Student: The target is a member of the cold-shock DNA-binding protein family: MPTGTVKFFNDDKGFGFITPENGGTDVFVHVSALQRGGSLREGDKVSYELGQDRKTGKSKAENVSVL

The starting design is a minibinder of 79 residues: MSRAERVAVVKRQVKRRLRRQGVEVEDEADVELAAEKIAESLDSGRLSEAKARKLMDHFAYYAKRWGLKWLVENAFGDQ

The predicted pose of the binder on its target:
Amino acid sequence: MPTGTVKFFNDDKGFGFITPENGGTDVFVHVSALQRGGSLREGDKVSYELGQDRKTGKSKAENVSVL
Amino acid sequence: MSRAERVAVVKRQVKRRLRRQGVEVEDEADVELAAEKIAESLDSGRLSEAKARKLMDHFAYYAKRWGLKWLVENAFGDQ
């Protein structure tokens, strides 16, 4: 299961990016993808699944959990 | 500062950052939309100046892979 660190998170708009632990391109995350709700903070360690935005096919984080 | 003046300032800042990242924007309307949304958020107090600068940096950094329009739409909702 992919893991990474939240690079930045905008509380007001509920989005941010995750830097993957194993490298690669940062992954977009929206607060709606959090398994238990709540919010993220810069520096949080998370696990997630790679999903796709249906409109564009672009990757984004799903089923995100703070570790 | 008027909303129009703030939009112009933000638009210039976004464009500068896009140039630094080597991003070529196909549709100027996407840059305009980003600037309008950020300016609105600054005026309403939803974003601080520092957070707005970070947001612009991240938009420019990710625009090549993700597209500026997609980033703005996903960051600011369904508008």

How does it sit on the target?

Tutor: It has no reliable placement. Every structure here is computed, and every verdict on binding comes from a prediction about the interface, not a measurement.

Student: What happens with glutamine in place of the binder's His58, phenylalanine in place of Tyr62 and glutamine in place of Trp66?

Tutor: Predicted affinity increases, and this becomes the parent sequence. Helix 3 now settles on the target: Gln58 lies against target Phe8 and Phe17, Phe62 meets target Phe17, Asp26 and Val27, and Gln66 hydrogen-bonds to the backbone of target Ser59. Covering exposed aromatic rings plausibly helps, but no single change can take the credit.

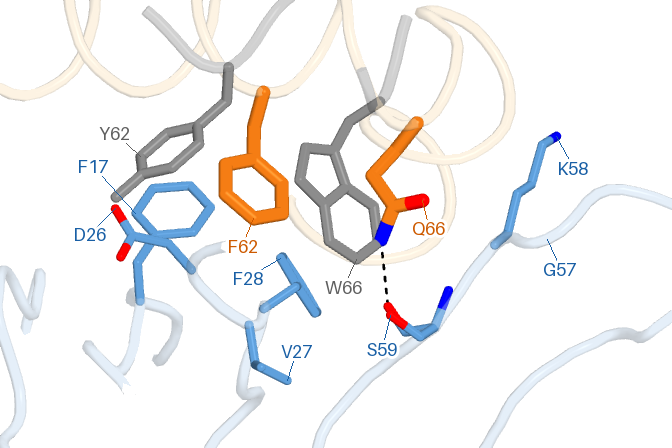
Glutamine in place of Trp66 and phenylalanine in place of Tyr62 near target Phe17 and Ser59, with old side chains gray, new ones orange and target residues blue. Throughout, dashed lines are the polar contacts of just the one model drawn; the text goes by what most predictions agree on, which may be fewer bonds.

Student: And valine in place of Leu55?

Tutor: That is predicted to be harmful. Leu55, on helix 3, rests against target Phe8, Asn10 and Phe15, and with valine the placement becomes uncertain. The shorter side chain may not reach those rings.

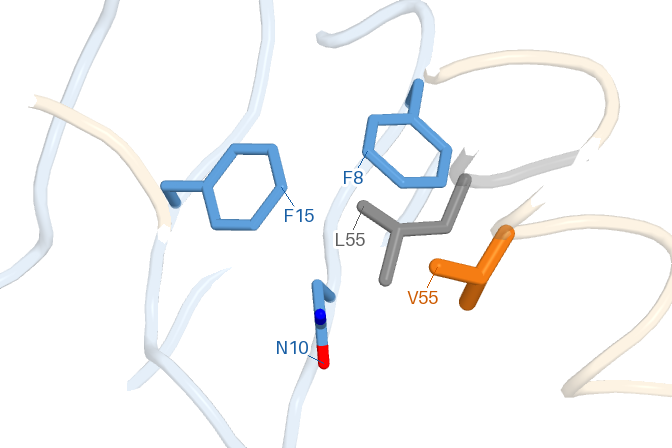
Valine in place of Leu55, with target Phe8, Asn10 and Phe15.

Student: What about valine in place of Asn74?

Tutor: Predicted affinity is lower. From helix 4, Asn74 touches target Phe28 and hydrogen-bonds to target Lys60. Valine cannot make that bond, which may be why the design has no dependable fit.

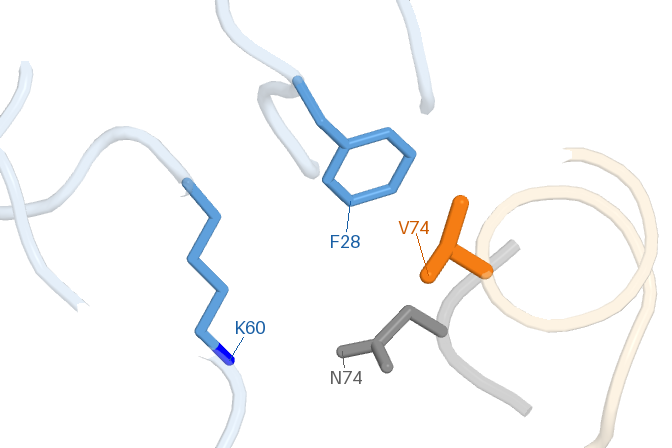
Valine in place of Asn74, with target Phe28 and Lys60.

Student: Suppose we put leucine in place of Val9 and methionine in place of Arg65?

Tutor: The pair is predicted to be harmless, but brings no gain and is not kept. Position 9, on helix 1, makes no lasting target contact either way. Arg65, on helix 3, leans on target Thr25, which methionine only grazes.

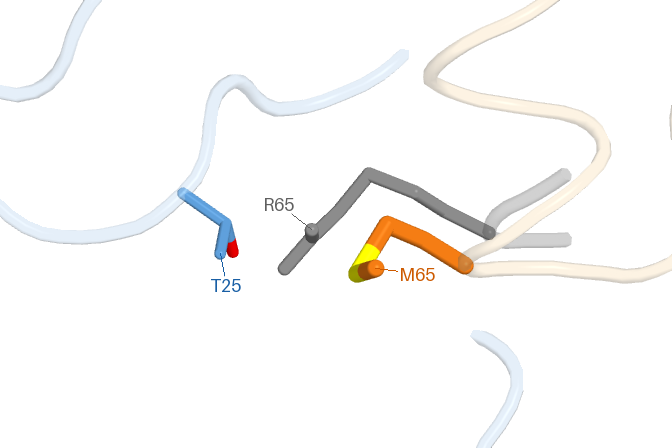
Methionine in place of Arg65, with target Thr25.

Student: And methionine in place of Arg65 alone?

Tutor: Predicted affinity is about the same, so the parent sequence stays. The contact with target Thr25 gives way to a faint brush with target Lys58, suggesting that arginine's charge matters little here.

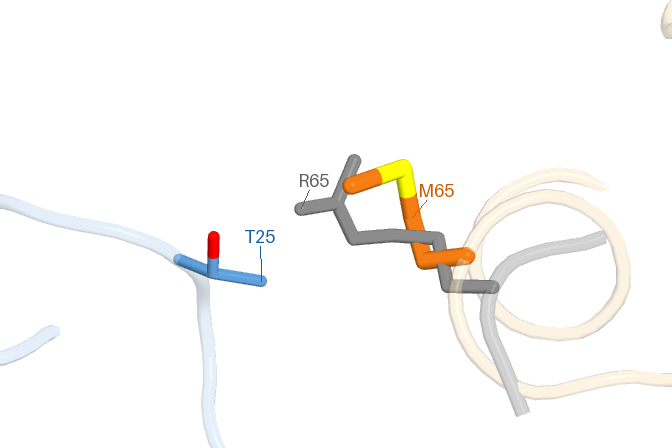
Methionine in place of Arg65, shown beside target Thr25.

Student: What does phenylalanine in place of Lys37 do?

Tutor: Predicted affinity decreases. Lys37, on helix 2, only skims target Lys13, yet the new design cannot be placed reliably. So faint a contact does not explain the loss.

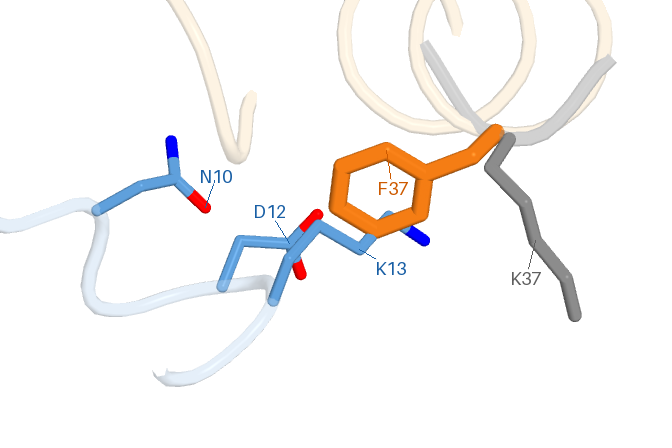
Phenylalanine in place of Lys37, overlaid on the parent's pose near target Asn10, Asp12 and Lys13.

Student: How about histidine in place of Tyr61, with serine in place of both Phe62 and Asn74?

Tutor: Together they are predicted to be harmful, and no clear binding position emerges. In the parent sequence, Tyr61 hardly reaches target Asp26, while Phe62 covers target Phe17 and Asn74 meets target Phe28 and Lys60. Small serines probably leave those rings exposed, though the three effects cannot be separated.

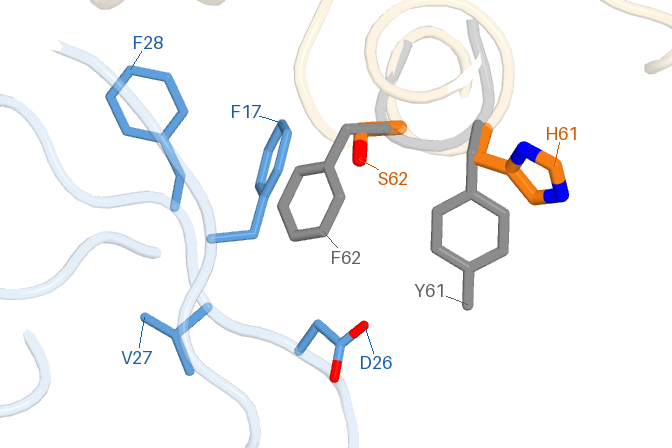
Serine in place of Phe62 and histidine in place of Tyr61, overlaid on the parent's pose near target Phe17 and Asp26.

Student: What if we take asparagine in place of Glu40 and glutamate in place of Arg46?

Tutor: This design has lower predicted affinity and an uncertain placement. Glu40, on helix 2, forms a salt bridge with target Lys13, and loop residue Arg46 forms one with target Asp12, despite lying near the like charge of that lysine. Removing one charge and reversing the other probably sacrifices both attractions.

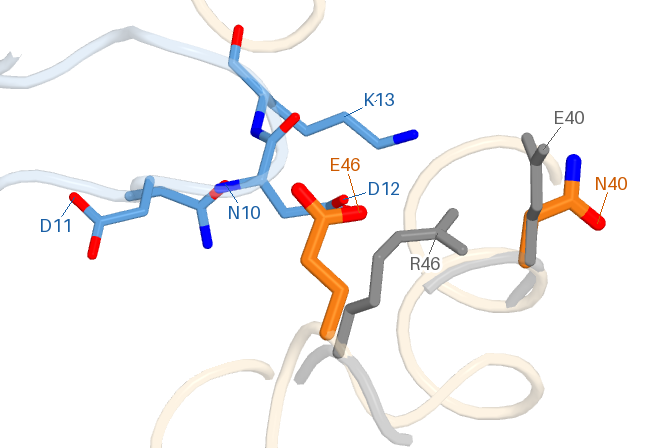
Glutamate in place of Arg46 and asparagine in place of Glu40, overlaid on the parent's pose near target Asp12 and Lys13.

Student: And lysine in place of Arg65, arginine in place of Gln66 and isoleucine in place of Leu71?

Tutor: Predicted affinity decreases sharply, and the binder no longer docks convincingly. Arg65 touches target Thr25, Gln66 bonds to the backbone of target Ser59, and Leu71, on helix 4, meets target Phe28. Since position 65 tolerates methionine, the other changes are likelier causes: arginine may be repelled by target Lys58, and isoleucine's branching may crowd the helix.

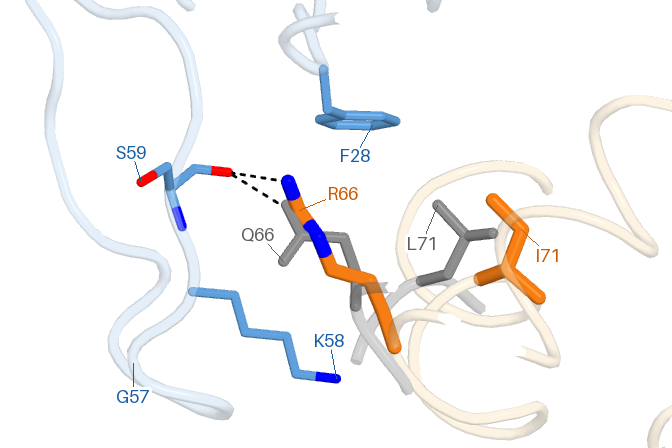
Arginine in place of Gln66 and isoleucine in place of Leu71, with target Phe28, Lys58 and Ser59.

Student: What about alanine in place of Ser41, plus methionine in place of Arg65?

Tutor: The combination is predicted to be harmful, leaving the placement in doubt. Methionine alone makes little difference, which points to position 41 on helix 2. Serine there hydrogen-bonds to target Asp12 and Lys13, and alanine lacks its hydroxyl.

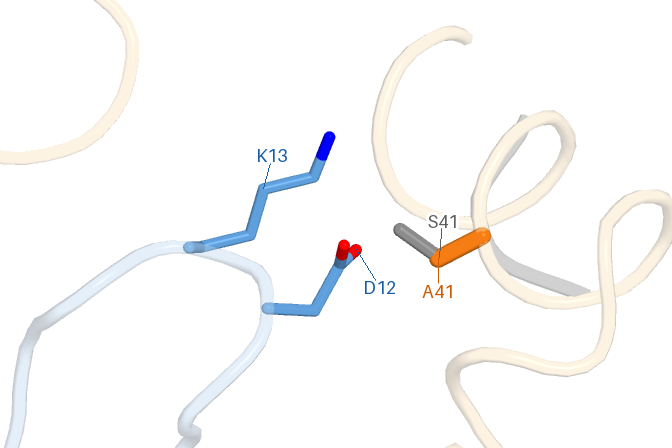
Alanine in place of Ser41, overlaid on the parent's pose near target Asp12 and Lys13.

Student: And asparagine in place of Glu36?

Tutor: It is predicted to be harmless, and the parent sequence stands. Neither side chain at this helix 2 position keeps in touch with the target.

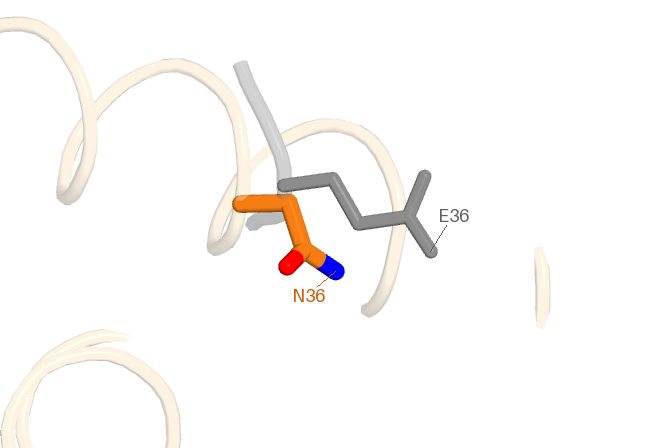
Asparagine in place of Glu36, with no target residue near enough to draw.

Student: What comes of threonine in place of both Glu40 and Ala75, with isoleucine in place of Gln79?

Tutor: Predicted affinity is lower, with no trustworthy pose. Glu40 pairs with target Lys13, Ala75 on helix 4 sits against target Phe15, and the terminal Gln79 touches target His30. The lost charge or added bulk beside the ring could be responsible, but no change is isolated.

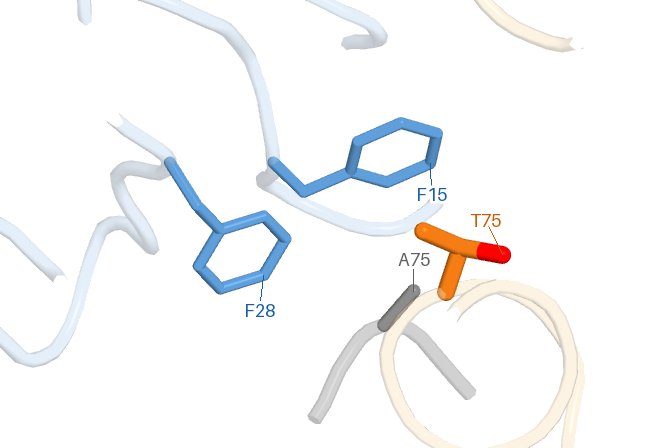
Threonine in place of Ala75, with target Phe15 and Phe28.

Student: How about serine in place of Gln58, glutamate in place of Phe62 and aspartate in place of Phe76?

Tutor: These are predicted to be very harmful, and the design finds no settled position. Between them, the original residues cover target Phe8, Phe15 and Phe17, with Phe76 on helix 4 also meeting target Lys13. Carboxylates are costly to bury against aromatic rings, and serine covers little, so the set probably strips away much of the nonpolar contact.

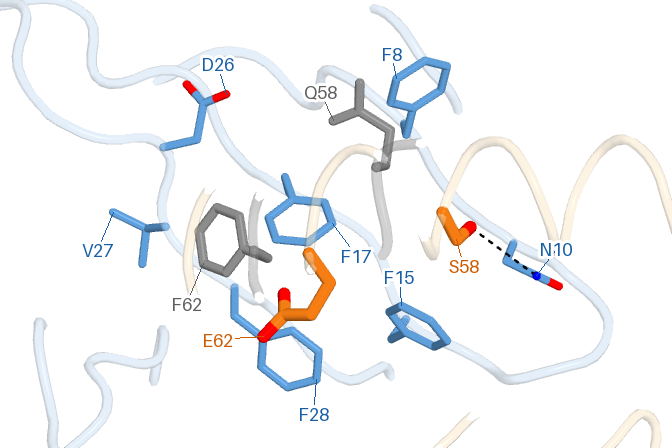
Glutamate in place of Phe62 and serine in place of Gln58, with target Phe8, Phe15, Phe17 and Phe28.

Student: What does alanine in place of Leu71 do?

Tutor: Predicted affinity increases greatly, making this the parent sequence. Leucine touches target Phe28, whereas alanine makes no lasting contact, and the binder shifts. Leu47 now meets target Asp12, Leu55 reaches target Lys13, and Gln58 hydrogen-bonds to target Asn10. Meanwhile Ser41 loses its bond to target Asp12, and binder Lys54 leaves both target Phe8 and its salt bridge with target Glu42. The larger leucine may hold the binder away from a better overall fit.

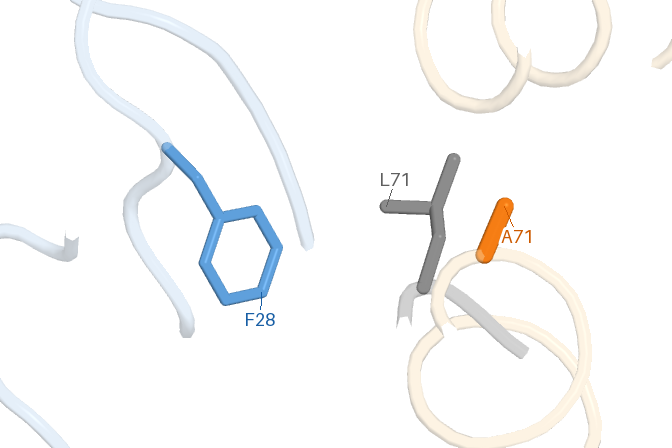
Alanine in place of Leu71, with target Phe28.

Student: And lysine in place of Arg19, tyrosine in place of Phe62 and phenylalanine in place of Trp70?

Tutor: Predicted affinity is much lower. Position 19, on helix 1, has no regular target contact either way, and tyrosine meets target Phe15, Phe17 and Phe28 just as Phe62 does. On helix 4, Trp70 touches target Phe28, Asp53 and Lys58, while its replacement touches target Asp53 and Thr56. Gln66 also loses a backbone hydrogen bond to target Lys58. Burying tyrosine's hydroxyl may be costly, but this design alone cannot assign blame.

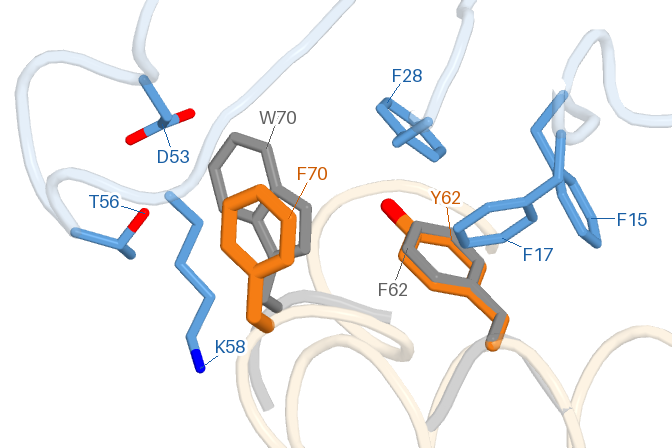
Phenylalanine in place of Trp70 and tyrosine in place of Phe62, with target Phe15, Phe17, Phe28 and Asp53.

Student: What about serine in place of Asp27, with phenylalanine in place of Trp70?

Tutor: The pair is predicted to be very helpful, and both changes enter the parent sequence. Phe70 keeps tryptophan's contacts with target Phe28, Asp53 and Lys58 and adds target Thr56. Binder position 27, in a loop, has no persistent contact before or after, so the smaller ring is the likelier contributor, though it is not isolated. This also casts suspicion on Tyr62 in the previous design.

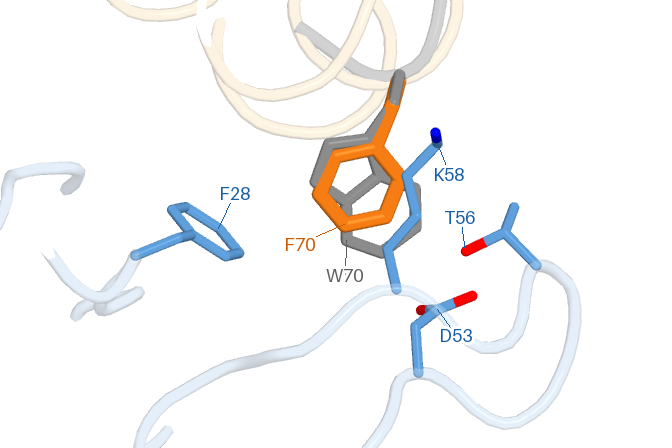
Phenylalanine in place of Trp70, with target Phe28, Asp53, Thr56 and Lys58.

Student: And alanine in place of Phe62?

Tutor: Predicted affinity decreases. Phe62 spans target Phe15, Phe17 and Phe28, while alanine reaches only Phe17. Gln66 picks up contact with that ring but loses its packing and backbone hydrogen bond with target Lys58. A methyl group seems too small for this space.

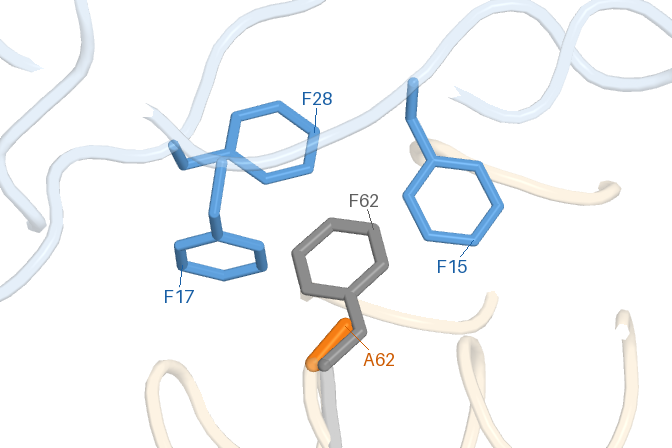
Alanine in place of Phe62, with target Phe15, Phe17 and Phe28.

Student: Which design comes out best overall?

Tutor: The one carrying Ser27, Gln58, Phe62, Gln66, Phe70 and Ala71, with a confidently modelled interface and far higher predicted affinity than the start: MSRAERVAVVKRQVKRRLRRQGVEVESEADVELAAEKIAESLDSGRLSEAKARKLMDQFAYFAKRQGLKFAVENAFGDQ

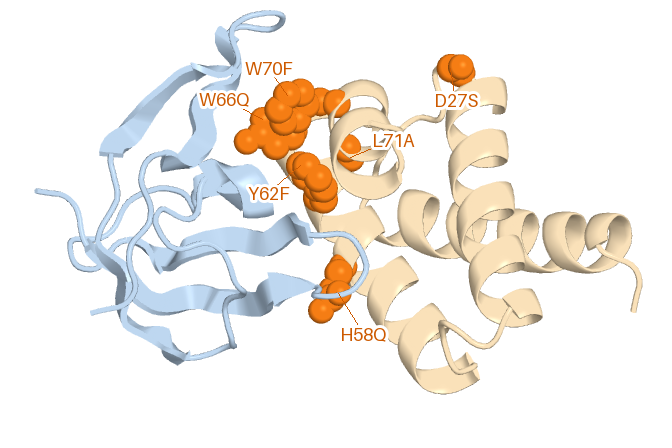
The final complex, with the target pale blue, the binder pale orange and side chains that differ from the start as orange spheres.

Student: So what does this target want from a binder?

Tutor: The predictions favor covering its exposed Phe8, Phe15, Phe17 and Phe28 with binder helices 3 and 4. At the center, binder position 62 does best with phenylalanine, flanked by leucine at 55 and phenylalanine at 70. Binder Tyr61, Asn74 and Ala75 add cover, and a small alanine at 71 appears to let the helices seat well.

Around those rings, they favor polar partners: Gln58 for target Asn10, Tyr61 for target Asp26, and Gln66 for the target's Lys58 and Ser59. Binder Leu47 and Phe76 rest on the target's Asp12 and Lys13 loop. Before the shift in pose, designs that remove salt bridges or hydrogen bonds to that loop also lose predicted affinity.

They argue against small or polar side chains at binder position 62, probably including tyrosine, against valine at 55 or 74, and against phenylalanine at 37. They also discourage bulk at 71, where giving up a contact yields a better predicted fit.